Side-chain substitutions in a minibinder against a Treponema DUF2764 family protein

The target was a DUF2764 family protein from Treponema, and the binder was a helical miniprotein of 69 residues. All structures and effects described here were predicted by computation and judged at the binding interface, with nothing measured experimentally.

Target sequence: MAYYYLVSQLPNISPSEGKSALPMNTEQFREVASRFISEEEKAVLEGLSLVPPMELTSTGSAFLDVWYEKERNLRCALAQIRAQKLKKDSVPLPPGCTADIISAARTAVGMDSPLSAEQFLYEYRLRLLDDLRPLDAFSIDAVYAYGLRLMLIERMRKFEVENGKTSYHKIYDTILDGDK

Starting binder sequence: MSKEEFIEFLIDIIDDIAKDPEKAGKALKKAIEENGLSKKEALKKLKKMEKKYFMGPETVKYMKKALKE

Structure prediction before any mutation:
Amino acid sequence: MAYYYLVSQLPNISPSEGKSALPMNTEQFREVASRFISEEEKAVLEGLSLVPPMELTSTGSAFLDVWYEKERNLRCALAQIRAQKLKKDSVPLPPGCTADIISAARTAVGMDSPLSAEQFLYEYRLRLLDDLRPLDAFSIDAVYAYGLRLMLIERMRKFEVENGKTSYHKIYDTILDGDK
Amino acid sequence: MSKEEFIEFLIDIIDDIAKDPEKAGKALKKAIEENGLSKKEALKKLKKMEKKYFMGPETVKYMKKALKE
Repeated sequence: MAYYYLVSQLPNISPSEGKSALPMNTEQFREVASRFISEEEKAVLEGLSLVPPMELTSTGSAFLDVWYEKERNLRCALAQIRAQKLKKDSVPLPPGCTADIISAARTAVGMDSPLSAEQFLYEYRLRLLDDLRPLDAFSIDAVYAYGLRLMLIERMRKFEVENGKTSYHKIYDTILDGDK
Repeated sequence: MSKEEFIEFLIDIIDDIAKDPEKAGKALKKAIEENGLSKKEALKKLKKMEKKYFMGPETVKYMKKALKE
């Protein structure tokens, strides 16, 4: 089975703080995975993103469709709560905004620090991936889940690591200043 | 990280965490200018992202406004 061999080549990735290089980055992951999957699955893999697609068409994966739906709902909840706190017009929440999504959004918006808010959302999204984890560890959905987890960890390490670009700190300062 | 990738990262992170869409737009503009990046290229990237991805419409609106100033 192609997925058994592929999954066996994917190193474990710890969400621990970025004191060491990741054993695999997103580009390496896509390269390795692309050798073992169909053209249809390759197209889905190329489209993997932490930001959900605009199109509501099914990806062909129930796992990804649920993940993207929950991410859209989370982003809708964040937007609504932000609008309410600014006393501006807001859009009604979609039916899929469950209590846990609304609670996560309220918690993130209530945080004083942009860094704390991003850390909280990162941890929430990692937990969501674990909760949605495909039952078959050797399925294509397990490969997609691995990719999303890798992208989350990679993004958070960039966010935490000072890379000599002052714009990260100035973005935080601007957002923090404006939130006062 | 390429200039285009950095612009995408900035847009993504600001869209995710900014509480005030108008201030998010100003923060993006400031980050683009201070890093010597092109506002024209940032606007192009933002428009591509808006077509491809589900993004906060108010945040995108103010990001576009700020980049056009």

The starting design laid its first helix along the target. Binder residues Phe6, Phe9, Leu10, Ile13 and Ile17 met a largely nonpolar surface that included the target's Pro114, Phe159, Tyr168 and Ile171. On the same helix, Asp12, Asp15 and Asp16 formed salt bridges with a group of target arginines, Arg75, Arg125 and Arg155. The following binder loop reached target Arg82 and Leu86, and helix 2 rested near target Ser167 and Ile171. Binder residues Lys52 to Phe54, where helix 3 gave way to a loop, ran beside the target loop from Ser49 to Met54.

Each trial was made from, and compared with, the best design up to that point, called the parent sequence.

Trial 1. E34K and F54V were made together. Binder Glu34, in helix 2, only grazed target Lys170, while Phe54 packed against target Pro52, Arg72, Arg75 and Cys76 and shared a backbone hydrogen bond with Pro52. The predicted effect was strongly negative. Lys34 formed a salt bridge with target Asp177. Val54 kept the backbone bond and touched target Met54 and Arg72, but no longer packed against the other three residues. Valine was probably too short to fill the space left by the ring, although the two substitutions were not separated.

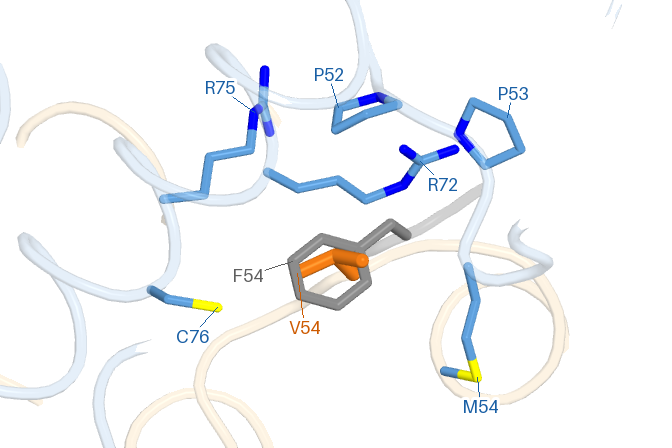
F54V is shown with the old side chain in gray, the new one in orange, and target residues including Pro52, Arg72, Arg75 and Cys76 in blue. The close-ups each come from a single predicted structure, whose polar contacts are dashed; some don't hold up in repeat predictions, and the text doesn't count them.

Trial 2. A27Q lengthened a helix 2 residue that had been in faint contact with target Thr174 and Ile175. This substitution was predicted to be harmful. Gln27 made a hydrogen bond to the backbone of target Ile175, but binder Lys19 lost its bonds to the backbone of target Val109 and Met111. Making room for the longer side chain may have shifted the binder, so that a local gain had a cost elsewhere.

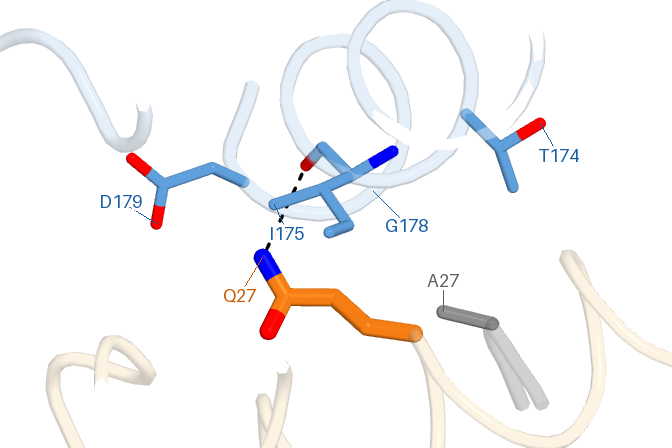
A27Q is shown beside target Thr174, Ile175, Gly178 and Asp179.

Trial 3. F6D and Y53I replaced two aromatic binder residues: Phe6 in helix 1, which leaned on target Tyr168, and the loop residue Tyr53, which covered target Ser49 and Val51. The pair had a negative predicted effect. Asp6 hydrogen-bonded to target Tyr168, and Ile53 met target Val51 and Pro52. Binder Asp15 also switched its salt bridge from target Arg75 to Arg82. The loss of either broad ring could have mattered, as could the rearrangement that followed.

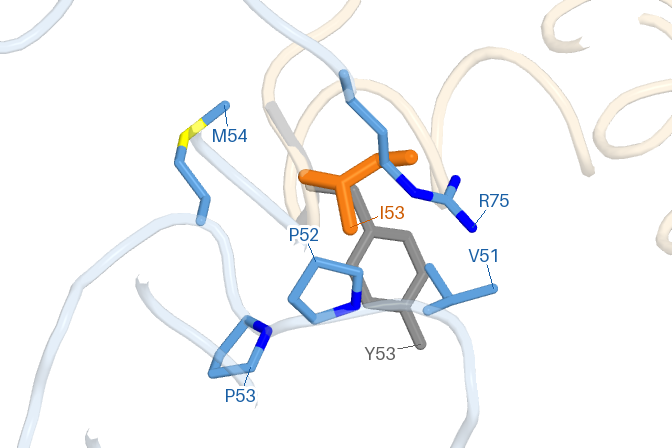
Y53I is shown near target Val51, Pro52 and Arg75, with the old binder laid onto the new pose.

Trial 4. D16Q was combined with Y53M. Binder Asp16, in helix 1, bridged target Arg125 and Arg155 while lying close to the like charges of target Glu71 and Glu118, and Tyr53 rested on target Ser49 and Val51. The combination was predicted to be very harmful. Gln16 hydrogen-bonded to target Arg125 but could form neither salt bridge, Met53 touched target Val51 and Arg75, and binder Phe54 lost its backbone bond. Attraction to the arginines may have outweighed repulsion from the glutamates, though Y53M could share the blame.

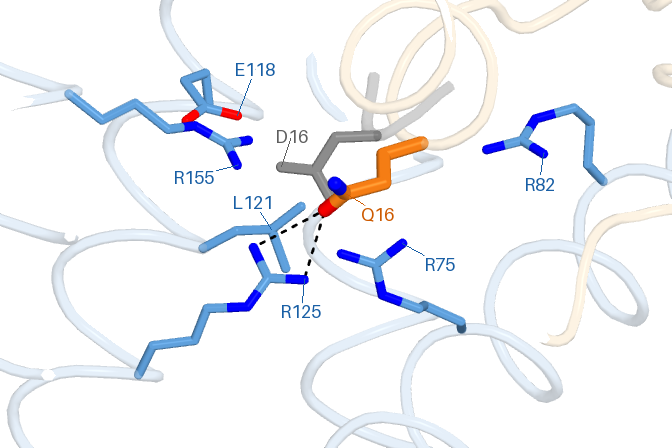
D16Q is shown among target Arg82, Glu118, Arg125 and Arg155.

Trial 5. F54P alone replaced the binder ring that lay against target Pro52, Arg72, Arg75 and Cys76. Its predicted effect was large and negative, and the binder could no longer be placed reliably on the target. Proline lacks both an aromatic ring and a backbone amide hydrogen, and it restricts the shape of a loop. It therefore probably disturbed the packing and the backbone pairing with target Pro52 at once.

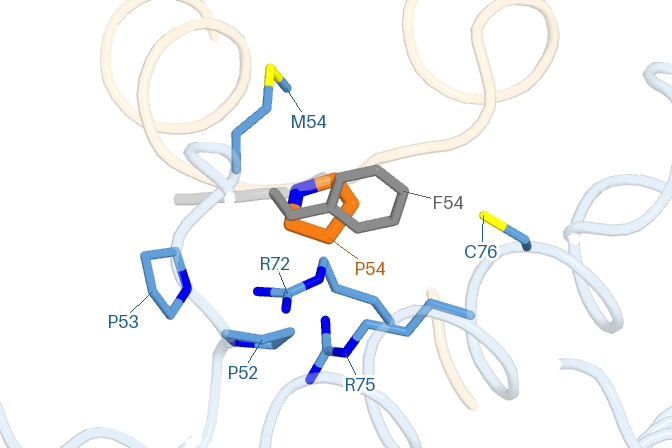
F54P is shown with target Pro52, Met54, Arg72, Arg75 and Cys76.

Trial 6. F9P and A27R altered the first two binder helices. Phe9 had packed against target Arg155, Phe159 and Tyr168, whereas Ala27 had only brushed target Thr174 and Ile175. Together they were predicted to be severely harmful. No dependable bound arrangement emerged, so there were no new contacts to interpret. Proline likely distorted helix 1 as well as removing a ring, and a long arginine may have been hard to fit where glutamine had already fared poorly.

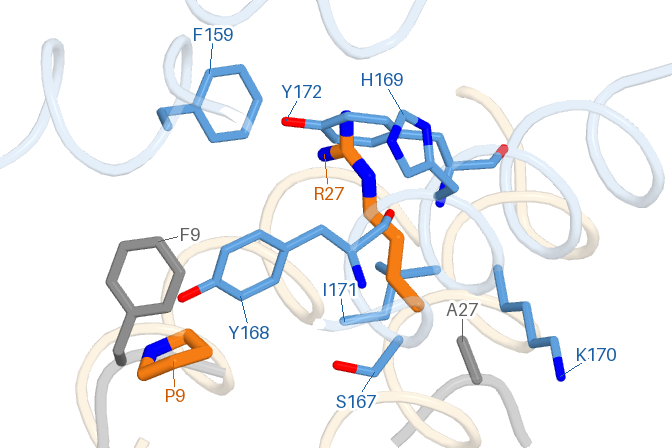
F9P and A27R are shown near target Phe159, Tyr168 and Ile171, with the variant laid onto the earlier design's pose.

Trial 7. D20M and K51L exchanged two charged binder residues for nonpolar ones. Asp20, in the loop after helix 1, sat against target Leu86, and Lys51, in helix 3, just reached target Met54. The predicted effect was sharply negative. Met20 and Leu51 made only glancing contact with those same partners, and binder Phe6 came away from target Tyr168. The added nonpolar surface seemed to find little to cover, but the contacts did not explain so large a loss.

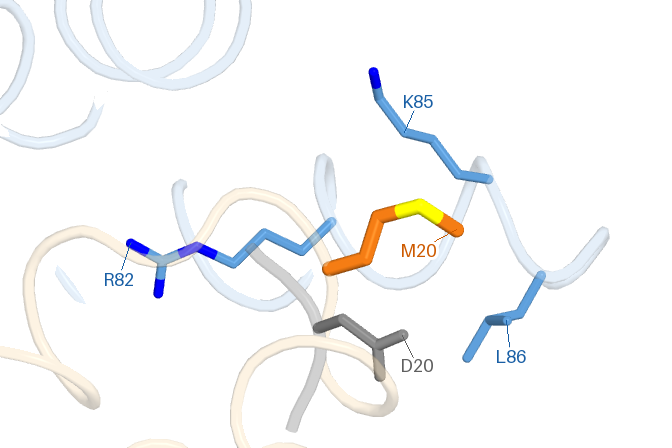
D20M is shown next to target Arg82, Lys85 and Leu86.

Trial 8. I17V was paired with K51V. Binder Ile17, at the end of helix 1, nestled among target Pro114, Glu118, Tyr172 and Ile175, while Lys51 lay at the edge of target Met54. These substitutions were predicted to be harmful. Val17 retained target Pro114 and Glu118 but lost the other two, and Val51 stayed marginal. The shorter reach at position 17 was a plausible cause, although valine also suits helices poorly and could have been costly at position 51.

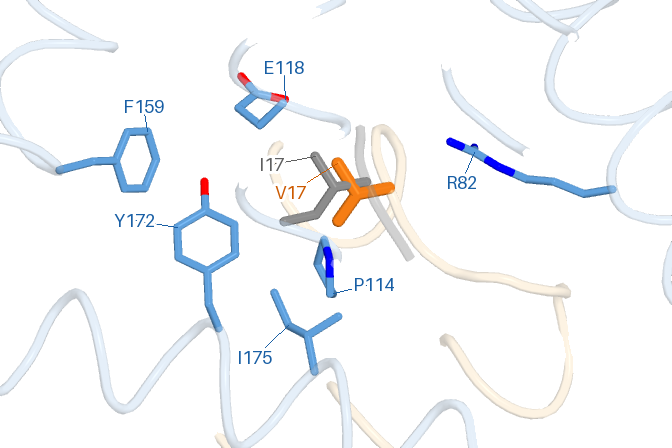
I17V is shown among target Pro114, Glu118, Tyr172 and Ile175.

Trial 9. A31V enlarged a helix 2 residue that rested on target Ile171. The substitution was predicted to be harmless, with about the same result as the parent sequence, and it was not carried forward. Val31 touched the same target residue and found no other partner, which suggested that there was room for extra bulk but little to gain from it.

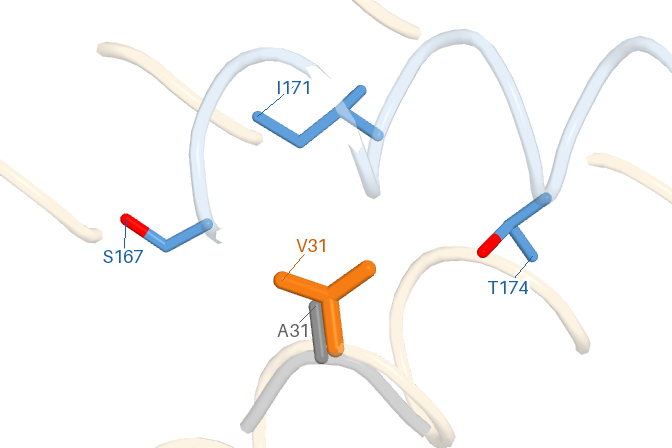
A31V is shown with target Ser167, Ile171 and Thr174.

Trial 10. I17T and K19A changed the end of helix 1 and the adjoining loop. Binder Ile17 contacted target Pro114, Glu118, Tyr172 and Ile175, and Lys19 hydrogen-bonded to the backbone of target Val109 and Met111. Here the predicted effect was negative. Like valine, Thr17 reached only target Pro114 and Glu118, while Ala19 gave up the hydrogen bonds and merely skimmed target Arg82 and Leu86. Either the reduced packing or the missing polar anchor could have been responsible.

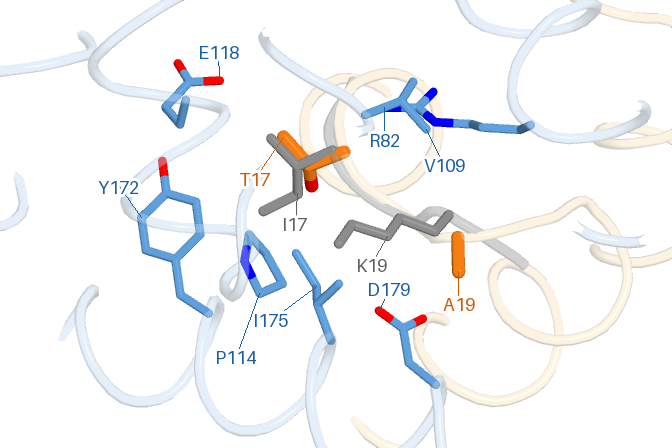
I17T and K19A are shown with target Arg82, Val109, Pro114 and Glu118.

Trial 11. K52G removed the side chain of a helix 3 residue whose backbone was hydrogen-bonded to that of target Met54. This single substitution was predicted to be highly harmful. The bond disappeared, leaving Gly52 in slight contact with target Pro53 and Met54. Glycine has the atoms to make the same bond, so its flexibility probably loosened the helix end that held them in position.

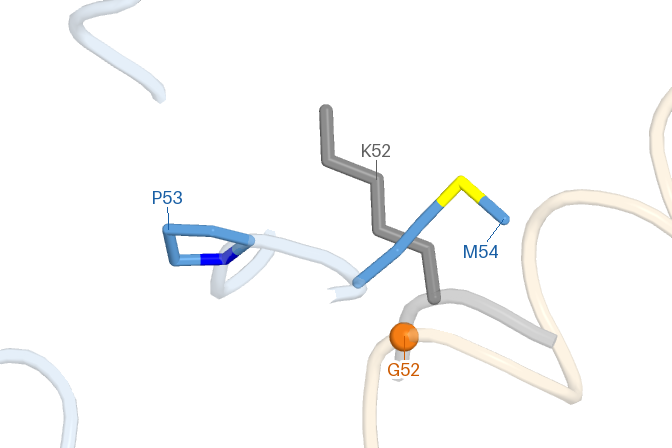
K52G is shown beside target Pro53 and Met54, with the old binder laid onto the new pose.

Trial 12. L10K and I14Y both fell in helix 1, where Leu10 packed against target Ile171 and Ile14 lightly touched it. The predicted effect was positive, and both substitutions entered the parent sequence. Lys10 just reached target Glu162, Tyr14 had no consistent target contact, and binder Phe6 lost its packing against target Tyr168. A positive charge near the glutamate may have helped, but these sparse contacts did not explain the gain, and neither substitution could be credited alone.

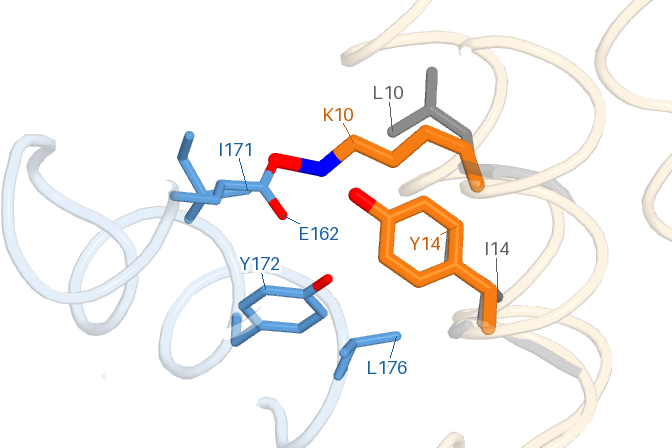
L10K and I14Y are shown with target Glu162, Ile171, Tyr172 and Leu176.

Trial 13. Y14V in helix 1 and K30W in helix 2 replaced two binder residues that had no steady partner on the target. Relative to the new parent sequence, the pair was predicted to be harmful. Val14 grazed target Tyr172, and Trp30 spread across target Tyr168, Ile171, Tyr172 and Ile175. The added packing left the outcome unexplained. Tyrosine may have supported the binder's own fold, or the tryptophan may have been awkward to accommodate.

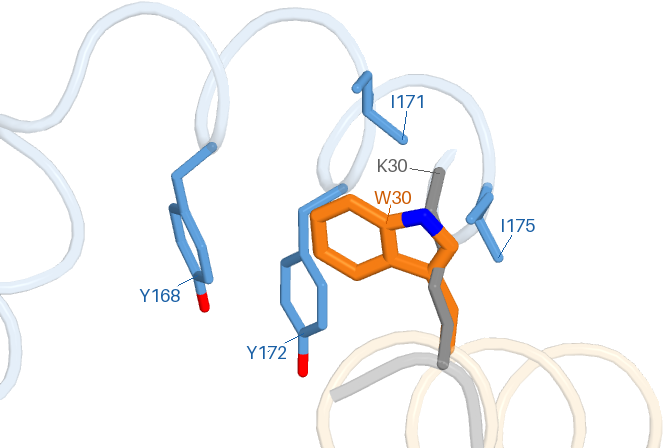
K30W is shown with target Tyr168, Ile171, Tyr172 and Ile175.

Trial 14. M55I changed the loop residue next to binder Phe54, where methionine had made only light contact with target Val51. It was predicted to be helpful and was carried forward. Ile55 itself still only brushed target Val51, but binder Ile17 gained packing against target Ala117, and Phe54 renewed its packing against target Arg75. The benefit was therefore probably indirect, with the stiffer, branched side chain steadying the loop and the seating of the binder.

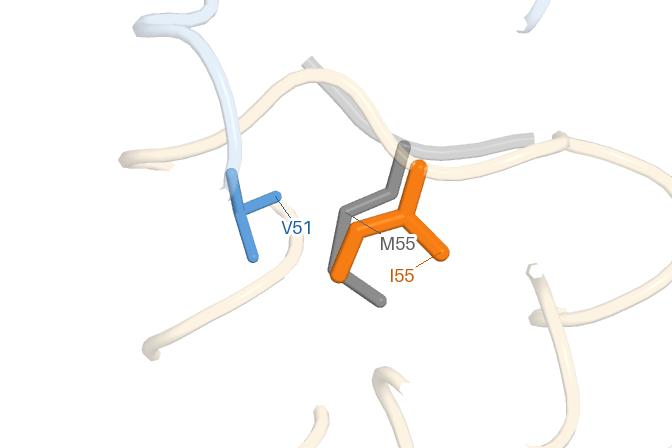
M55I is shown beside target Val51.

Trial 15. M1D was made along with I17Y. Met1, at the binder's amino terminus, lay against target Lys158, and Ile17 now packed against target Pro114, Ala117, Glu118 and Phe159. A strongly negative effect was predicted. Asp1 found no lasting contact. Tyr17 kept target Pro114 and Ala117 but traded the other two for target Ile175 and Leu176, while binder Phe9 lost its packing against target Arg155 and Glu162. The bulky ring may have displaced helix 1, though the lost terminal contact could also have contributed.

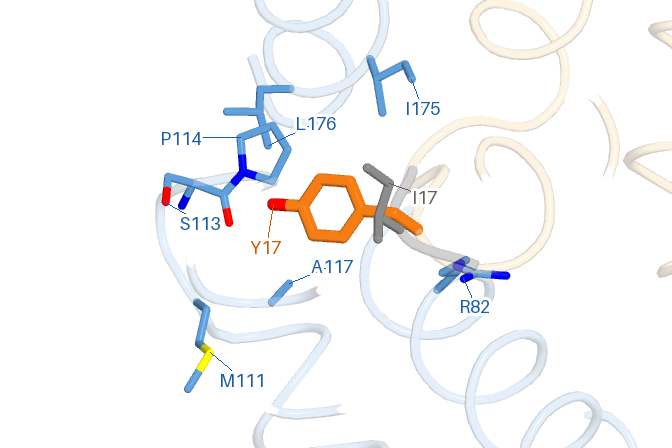
I17Y is shown among target Pro114, Ala117, Ile175 and Leu176.

Trial 16. K52I and F54D changed both binder residues that paired with the backbone of the target loop. Lys52 bonded to target Met54, and Phe54 bonded to target Pro52 while packing against it and target Met54, Arg72, Arg75 and Cys76. The substitutions were predicted to be very harmful, and the binder's position became uncertain. Despite the nearby arginines, a small charged aspartate was probably a poor replacement for the ring, and isoleucine may also have strained the helix end.

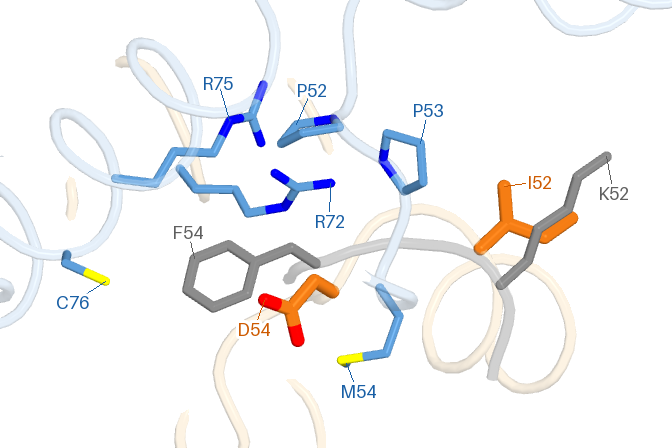
F54D and K52I are shown near target Pro52, Met54, Arg72 and Arg75, with the variant laid onto the earlier design's pose.

Trial 17. D16L accompanied F54G. Binder Asp16 held a salt bridge to target Arg125 and a backbone hydrogen bond to target Arg82, while Phe54 occupied the site between target Pro52 and Cys76. The predicted effect was heavily negative, with no trustworthy model of the complex. Leucine put a nonpolar group among charged target residues and glycine removed the ring, so two anchors were likely weakened together.

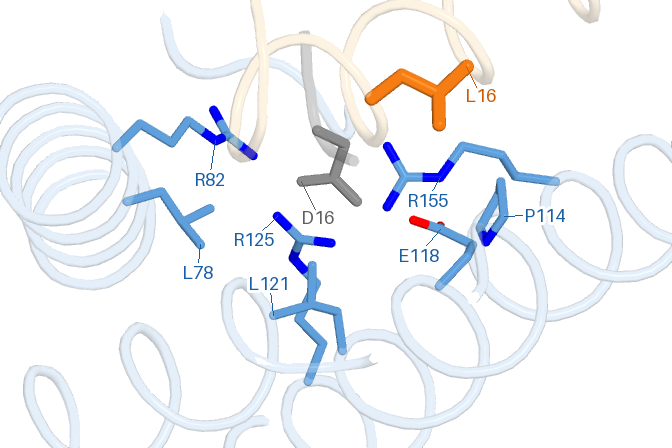
D16L is shown with target Arg82, Glu118, Arg125 and Arg155, with the variant laid onto the earlier design's pose.

The best design overall came from trial 14 and carried L10K, I14Y and M55I. Their combined predicted effect, relative to the starting design, was large and positive. The interface was modelled with confidence, and in it binder Lys10 formed a salt bridge with target Glu162.

Final binder sequence: MSKEEFIEFKIDIYDDIAKDPEKAGKALKKAIEENGLSKKEALKKLKKMEKKYFIGPETVKYMKKALKE

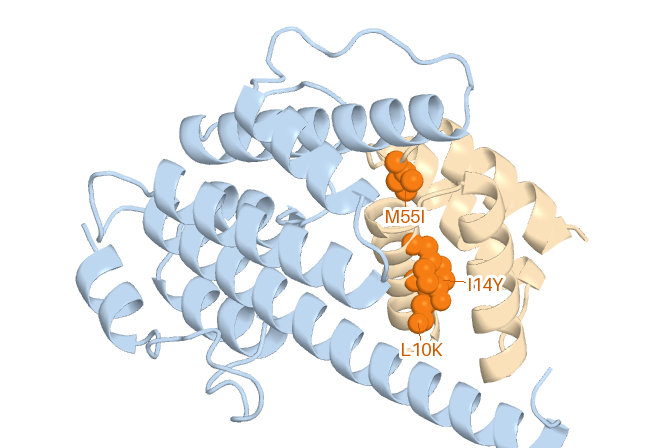
The whole final complex is shown with the target in pale blue, the binder in pale orange, and the side chains that differ from the start as orange spheres.

The predictions favored a binder that held this target in two places. One was helix 1, with nonpolar Phe9, Ile13 and Ile17 gathered around target Phe159, and acidic Asp12, Asp15 and Asp16 facing the target arginines. Isoleucine appeared to be a good size for position 17, since smaller and larger residues both fared worse, though always alongside a second substitution. The other was the stretch from binder Lys52 to Phe54, where the predictions favored a backbone able to pair with target Pro52 and Met54, and aromatic rings at positions 53 and 54.

Around these anchors, the predictions favored binder Lys10 together with Tyr14, and a branched isoleucine at position 55. They disfavored glycine at position 52 and every variant that replaced Phe54, removed the charge of Asp16 or put proline in helix 1. Larger side chains on helix 2 and nonpolar replacements at binder positions 20 and 51 brought no predicted benefit in the variants tried, even when they added contacts.